# Shaping a nanobody against a SET domain protein

The target is a SET domain-containing protein from the Patescibacteria group, and the sequence used here may be just one domain of it. The site combines strand and loop surface near the N-terminus with a helical segment and a later loop, offering hydrophobic side chains, backbone groups and some charge.

Target sequence: MLLVKTYLAPSMIEGIGVFAGQDIQNGTVTWKFSPGFDLSFSKEEVKAMPPLLQGFMKKYSVLSMVSGKYVLCSDDARFTNHSASPNLESVIVKGDAEKIARANRDIRKGEELTIDYRKIDKADAVSDKEYLKE

Starting nanobody (VHH): QVQLQESGGGLVQPGGSLRLSCAASGSAANAETMGWYRQDPGKGRELVALIHKSGFTNYAGSVKGRFTISRDNAKNTVYLEMSSLKPEDTAVYYCNAFLQLRFGEFEQFWGQGTQVTVSS

Backbone model:
Amino acid sequence: MLLVKTYLAPSMIEGIGVFAGQDIQNGTVTWKFSPGFDLSFSKEEVKAMPPLLQGFMKKYSVLSMVSGKYVLCSDDARFTNHSASPNLESVIVKGDAEKIARANRDIRKGEELTIDYRKIDKADAVSDKEYLKE
Amino acid sequence: QVQLQESGGGLVQPGGSLRLSCAASGSAANAETMGWYRQDPGKGRELVALIHKSGFTNYAGSVKGRFTISRDNAKNTVYLEMSSLKPEDTAVYYCNAFLQLRFGEFEQFWGQGTQVTVSS
């Protein structure tokens, strides 16, 4: 779940984005997988879903590099946009099933929060899609 | 039903100034975020500036330092002060209201657009 104040708004990058609702200091943990709140599905569980729901999972879930499971954020974190020069970084924490996100610099109120999808999503890590390079 | 009413567009010389206004009514008056988009002929709409009801602002790089967005929450009105206008700023400007509902759902409201033309 998100651990900082945020709001949704139209994005200068794409569609809807997540914006800082407070000043965020460098190194602040902004997102952590919360058992009982966020969702995690095995590849087998996703394959057993109806086709419409499989389409939803493809669009809105992250294929975790740590667990190999599809992670679905239950809050606004799922609207976090990609940047090749992000203000959030993903970090492996020993003993955790999922990476955390933390600020990689000081972030002012009203800045859009961004992360490099190539470092959090296994499918995007191997993708040749143009928007991932920016 | 029109819930956003824009005004203040027109023809201005390069280096000139204009002030756009957008009055929100109905459900659009409850929007947390309002802003301005612009559209060149044959292109998609480009986000220009945003303002949250708490006063937080965001600007496109092309207008930062020249444009100022402001908001009067009591009047449900957003303004765009445009200065040092360039021919590249010529576009139809659309007011937008963004209302976050629940569970990551949202609704957007659009004005009808106001023409800004920067020409000598």
């Amino acid at each position: 779940m998100l651990l900082v104040k945020t709001y949704l708004a139209p994005s200068m990058i794409e569609g809807i984005g997540v914006f800082a609702g407070q000043d965020i200091q460098n190194g602040t943990v902004t997102w952590k997988f919360s058992p009982g709140f966020d969702l995690s599905f095995s590849k087998e569980e996703v394959k057993a879903m109806p086709p419409l729901l499989q389409g939803f999972m493809k669009k809105y879930s992250v294929l975790s590099m740590v667990s190999g499971k599809y992670v679905l954020c239950s809050d606004d974190a799922r609207f976090t946009n990609h940047s090749a020069s992000p203000n959030l970084e993903s970090v492996i924490v020993k003993g955790d099933a999922e990476k955390i996100a933390r600020a990689n610099r000081d972030i002012r109120k009203g800045e859009e929060l961004t992360i490099d999808y190539r470092k959090i999503d296994k499918a995007d890590a191997v993708s040749d899609k143009e928007y991932l390079k920016e | 039903q029109v819930q956003l009413q824009e005004s203040g567009g027109g023809l201005v010389q390069p280096g000139g100034s204009l002030r756009l206004s957008c009055a929100a009514s109905g459900s659009a008056a409850n929007a947390e975020t309002m802003g301005w988009y612009r559209q060149d002929p044959g292109k998609g709409r480009e986000l220009v500036a945003l303002i949250h009801k708490s006063g937080f602002t965001n600007y496109a790089g092309s207008v930062k330092g020249r444009f100022t967005i402001s908001r009067d929450n009591a009047k449900n009105t957003v303004y765009l002060e445009m200065s040092s206008l360039k021919p590249e700023d010529t576009a139809v400007y659309y007011c937008n209201a963004f209302l976050q509902l629940r569970f990551g759902e949202f609704e957007q409201f659009w004005g009808q657009g106001t023409q800004v033309t920067v020409s000598s």

Every structure and binding outcome here is a prediction, with no experimental measurement behind it. Residues are numbered sequentially along each chain, not by an antibody scheme.

The starting design is the first lead. In its CDR3, Phe98 rests on target Leu8, Ala9, Pro10 and Ile16, while Gln100 touches target Leu8 and hydrogen-bonds to Asp76. CDR2 faces the target's Tyr7, Pro10 and the loop around Gly110, and framework Leu47 meets target Pro10 and Met12. All mutations are in the nanobody.

## 1. Phe98→Val, Gln100→Ile, Gln108→Leu

These CDR3 mutations are predicted to impair binding severely. No reliable complex emerges, so new contacts cannot be read. Valine probably covers less of the target's Leu8–Pro10 stretch than the ring does, and an isoleucine side chain cannot hydrogen-bond to target Asp76. The original Gln108 only grazes target Pro10, but the effects cannot be separated.

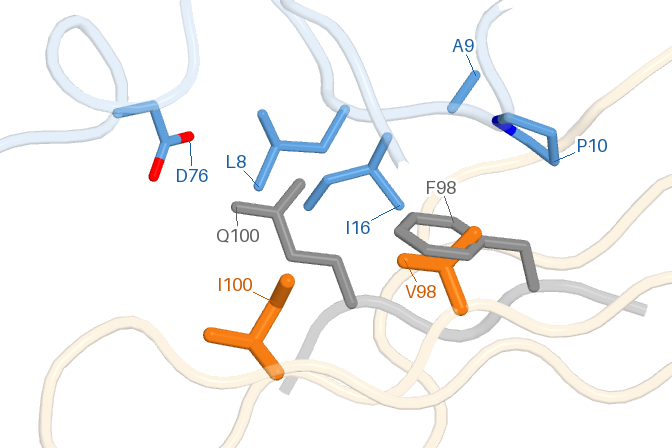
Phe98→Val and Gln100→Ile near target Leu8, Ala9, Pro10, Ile16 and Asp76, with old side chains gray, new ones orange and target residues blue. The close-ups each come from a single predicted structure, whose polar contacts are dashed; the discussion ignores those that don't recur across predictions.

## 2. Phe98→Asp

Aspartate at this position is expected to reduce affinity sharply. The ring's contacts with target Leu8, Ala9, Pro10 and Ile16 give way to an uncertain placement of the whole nanobody. This candidate isolates position 98, where a small charged group probably both loses packing and resists burial against a nonpolar surface.

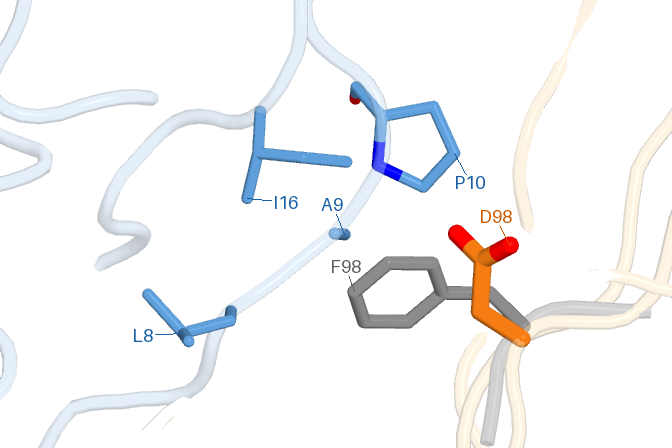
Phe98→Asp laid onto the lead's pose, beside target Leu8, Ala9, Pro10 and Ile16.

## 3. Phe56→Leu, Phe98→Ile

Exchanging both rings for aliphatic side chains is predicted to impair binding greatly. In the current lead, CDR2's Phe56 lies against target Tyr7, Gly21, Lys109 and Gly110, whereas the candidate has no dependable docked position. Both replacements are nonpolar, which suggests that shape matters as well as hydrophobicity at one or both positions.

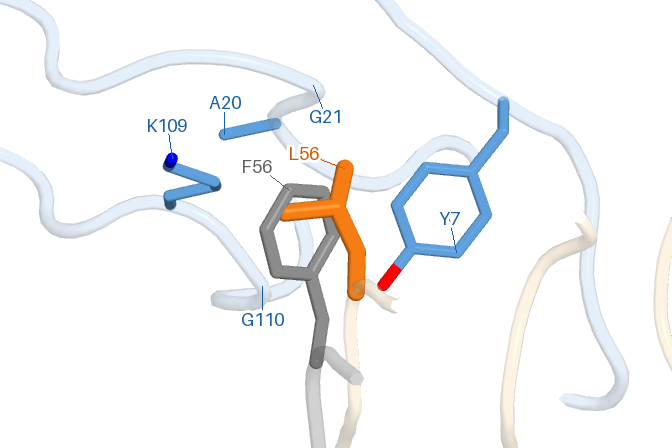
Phe56→Leu with target Tyr7, Gly21, Lys109 and Gly110.

## 4. Thr33→Leu, Phe98→Leu

This pair is expected to reduce affinity steeply, and the model cannot place the nanobody with confidence. CDR1's Thr33 normally meets target Ala9, where leucine may be too bulky. Leucine at 98 may also be a poor substitute for a flat ring, and either change could be responsible.

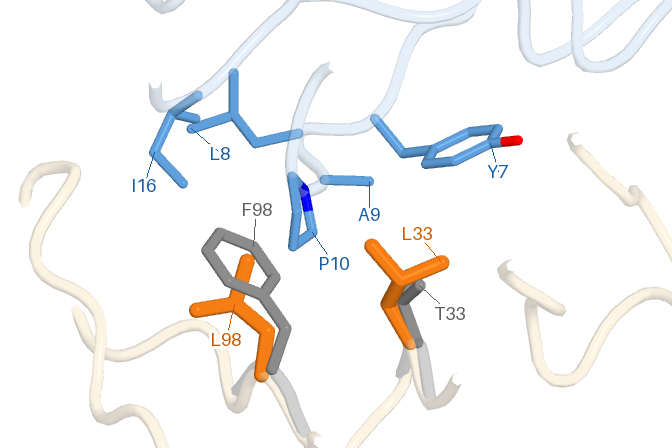
Thr33→Leu and Phe98→Leu laid onto the lead's pose, near target Tyr7 to Pro10 and Ile16.

## 5. His52→Lys

This lone CDR2 mutation is predicted to impair binding severely. His52 sits against target Tyr7, but with lysine no convincing interface forms. A compact imidazole plausibly suits that aromatic neighbor better than a flexible, charged chain. The starting design remains the current lead.

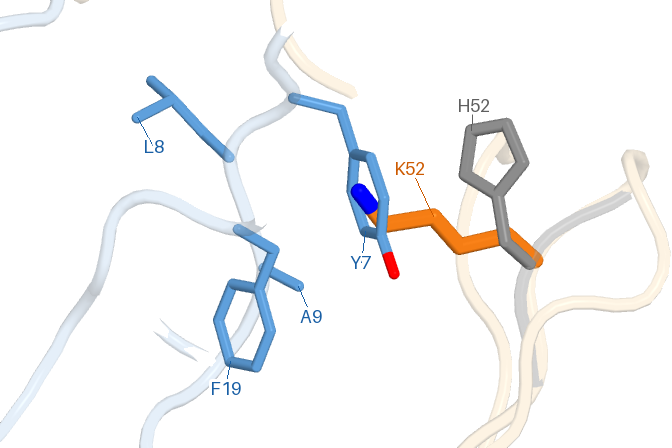
His52→Lys laid onto the lead's pose, beside target Tyr7, Leu8, Ala9 and Phe19.

## 6. Phe103→Gln

Glutamine at this CDR3 position is expected to enhance affinity. Phe103 has no consistent partner, whereas Gln103 rests against target Asp76 and hydrogen-bonds to its backbone. The backbone of nanobody Gly104 also gains a hydrogen bond to that aspartate. An amide seems better matched to this polar edge of the site, and the candidate becomes the current lead.

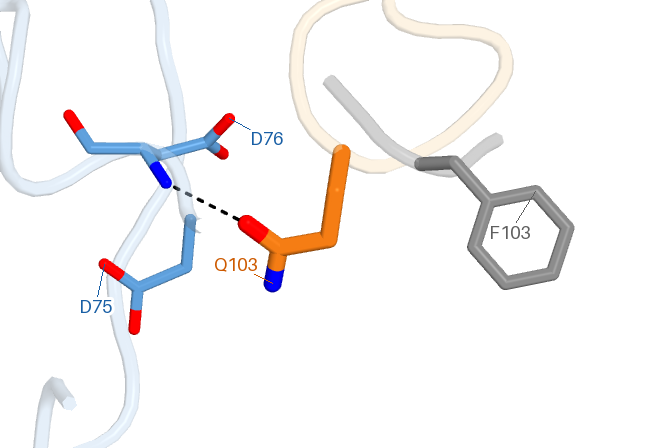
Phe103→Gln near target Asp75 and Asp76, with the old binder laid onto the new pose.

## 7. Asn58→His

In CDR2, this mutation is predicted to improve binding. Asn58 hydrogen-bonds to the target's Gly110 backbone in the starting design, but in the current lead it only brushes target Met12, Phe19 and Gly110. Histidine makes that bond and also lies against target Met12 and Phe19, probably because its ring offers both a polar nitrogen and a flat face. His58 is carried forward.

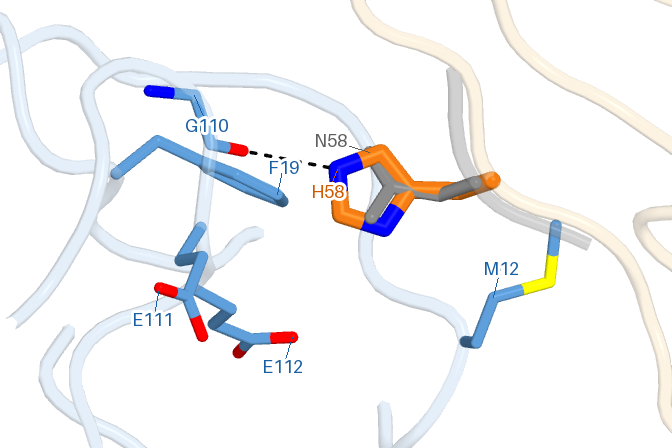
Asn58→His among target Met12, Phe19 and Gly110 to Glu112.

## 8. Phe56→Arg, His58→Tyr, Phe98→Leu

Together these are expected to reduce affinity greatly, leaving no trustworthy complex. Arginine brings positive charge to a position touching target Lys109, tyrosine may be too long to keep the bond to target Gly110, and leucine removes the ring over target Leu8–Pro10. Any of these could contribute.

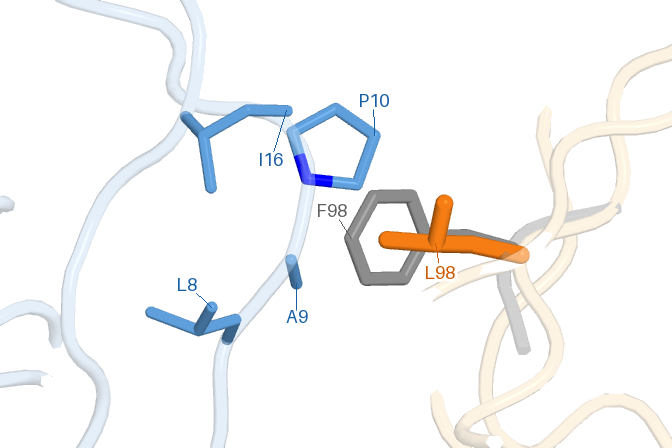
Phe98→Leu laid onto the lead's pose, with target Leu8, Ala9, Pro10 and Ile16.

## 9. Thr33→Pro, Gln103→Asn, Phe106→Leu

The combination is predicted to impair binding heavily, and the nanobody docks differently. Its residue 33 moves from target Ala9 to Val29, and the shorter Asn103 loses target Asp76 without finding another steady partner. CDR3's residue 106 leaves target Ile16 for target Val91, Val93 and Ile100, with backbone hydrogen bonds to Ile92 and Lys94. New contacts in another pose need not signal a better design, and the current lead stays.

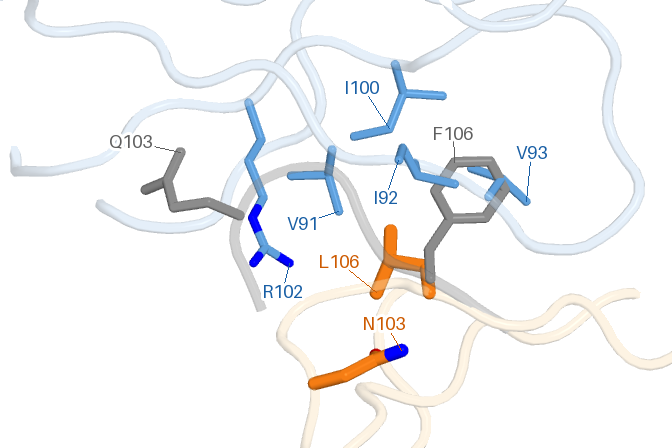
Phe106→Leu and Gln103→Asn, with the old binder laid onto the new pose, shown with target Val91 to Val93, Ile100 and Arg102.

## 10. Leu50→Met, Phe56→Ile

This CDR2 pair is expected to enhance affinity. Met50 keeps leucine's contact with target Pro10 and extends to Phe19, plausibly through its longer, flexible chain. Ile56 touches target Lys109 and Gly110 just as Phe56 does in the current lead, so a ring is dispensable there. Neither mutation is tested alone, and both join the lead.

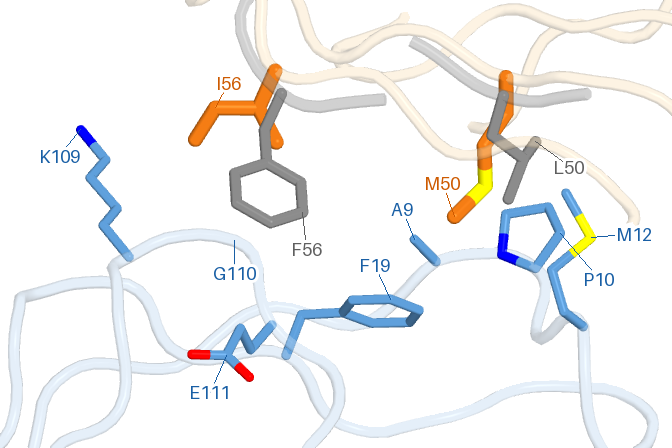
Leu50→Met and Phe56→Ile with target Pro10, Phe19, Lys109 and Gly110.

## 11. Thr33→Asn, His58→Phe, Gln103→Ala

These mutations are predicted to impair binding severely, and the docking becomes uncertain. The side chains of Phe58 and Ala103 cannot supply the lead's hydrogen bonds to the target backbone at Gly110 and Asp76. Asn33 may also fit less well against target Ala9. The share of each is unknown.

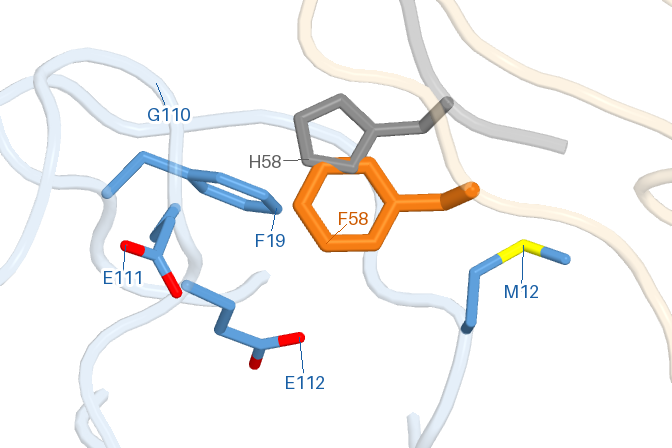
His58→Phe near target Met12, Phe19 and Gly110 to Glu112.

## 12. Ile56→Thr, Phe98→Trp, Gln100→Tyr

This candidate is expected to reduce affinity sharply and yields no credible interface. In the current lead, Gln100 hydrogen-bonds to both target Asp76 and the backbone of target Leu8, a bridge that tyrosine is unlikely to reproduce. Trp98 may crowd the adjoining patch, while Thr56 offers less nonpolar surface to target Lys109 and Gly110.

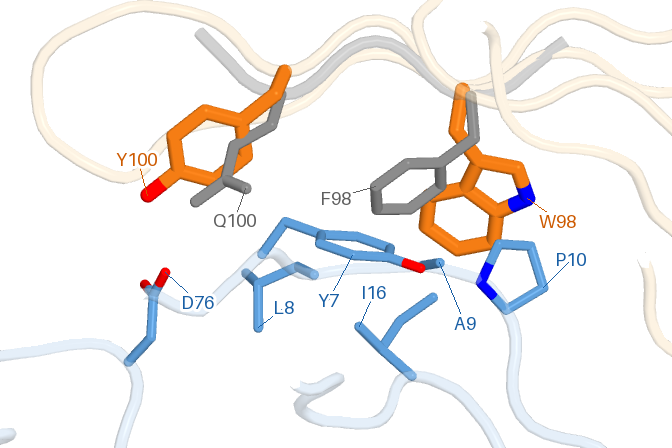
Phe98→Trp and Gln100→Tyr laid onto the lead's pose, by target Tyr7 to Pro10, Ile16 and Asp76.

## 13. Tyr59→Arg, Phe98→Val

Making both changes is predicted to impair binding greatly, with no well-defined complex. CDR2's Tyr59 only skims target Met12. Losing the ring at 98 is the likelier cause, given the earlier candidates, but an effect of the arginine cannot be excluded.

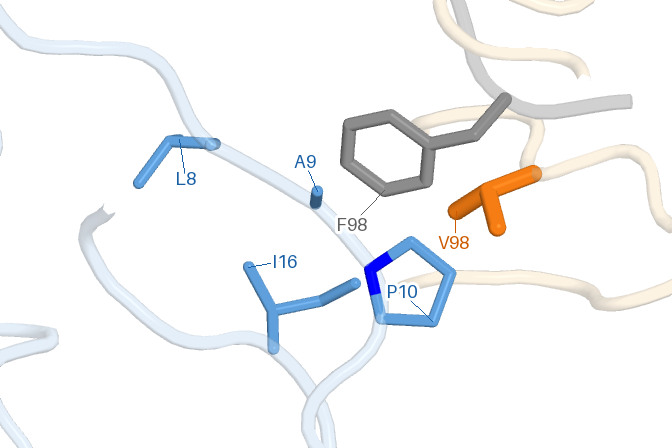
Phe98→Val beside target Leu8, Ala9, Pro10 and Ile16.

## 14. Glu32→Asp

Shortening this CDR1 acid leaves predicted binding about the same. Neither side chain engages the target consistently. Neighboring Thr33 gains contact with target Pro10 without evident benefit, and the current lead is retained.

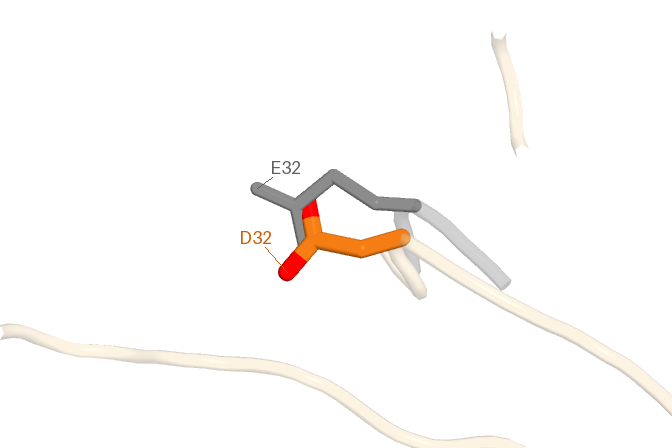
Glu32→Asp, with no target residue close enough to draw.

## 15. Phe106→Tyr

Adding a hydroxyl to this CDR3 ring is expected to leave affinity essentially unchanged. In the current lead, Phe106 meets target Ile16 and Phe79, while Tyr106 keeps only Ile16. The retained ring probably preserves the useful packing. The mutation is not adopted here.

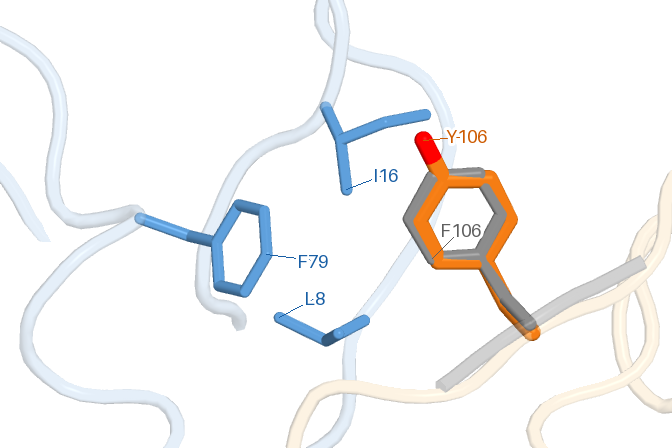
Phe106→Tyr with target Leu8, Ile16 and Phe79.

## 16. Glu32→Asp, Gly104→Thr, Phe106→Tyr

This set is predicted to improve binding and becomes the current lead. In CDR3, Thr104 keeps glycine's backbone hydrogen bond to target Asp76 and adds contact with target Asp75, Arg78 and Phe79. Tyr106 retains target Ile16 and Phe79, and Asp32 still has no steady partner. Elsewhere in the nanobody, Thr33 reaches target Pro10 and Gln103 gains a further hydrogen bond to target Asp76.

The mutations at 32 and 106 are each neutral alone, which hints that threonine helps by filling space that glycine leaves empty. It is never tested by itself, however, so a joint effect remains possible.

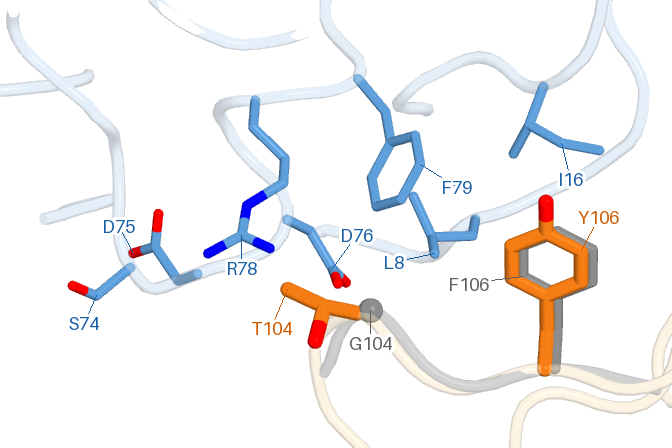
Gly104→Thr and Phe106→Tyr near target Ile16, Asp75, Asp76, Arg78 and Phe79.

## What this target wants

Candidate 16 is the best design overall and is predicted to bind far better than the start. It carries Glu32→Asp, Leu50→Met, Phe56→Ile, Asn58→His, Phe103→Gln, Gly104→Thr and Phe106→Tyr.

Final sequence: QVQLQESGGGLVQPGGSLRLSCAASGSAANADTMGWYRQDPGKGRELVAMIHKSGITHYAGSVKGRFTISRDNAKNTVYLEMSSLKPEDTAVYYCNAFLQLRQTEYEQFWGQGTQVTVSS

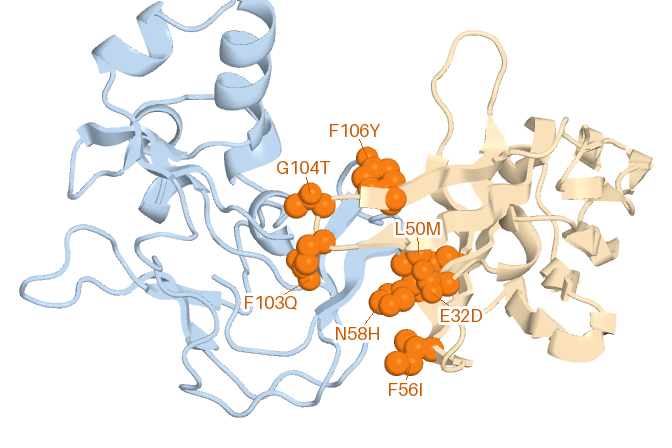
The final complex, with the target pale blue, the nanobody pale orange and side chains that differ from the start as orange spheres.

The predictions favor a hydrophobic center, with nanobody Phe98 over target Leu8, Ala9, Pro10 and Ile16. Nanobody Thr33, Leu47 and Met50 gather around target Pro10, and His52 lies against target Tyr7. Nanobody position 56 accommodates isoleucine or phenylalanine, and 106 takes phenylalanine or tyrosine.

Around that center, they favor residues that both pack and hydrogen-bond: His58 at target Phe19 and Gly110, Gln100 between target Leu8 and Asp76, and Gln103 and Thr104 around target Asp76.

They argue most directly against aspartate at nanobody position 98 and lysine at 52. Every candidate that replaces Phe98 fares far worse, although only the aspartate is tested alone. Combinations that remove His58, Gln100 or Gln103 also fare poorly, so the predictions favor keeping these hydrogen-bonding side chains along with the central ring.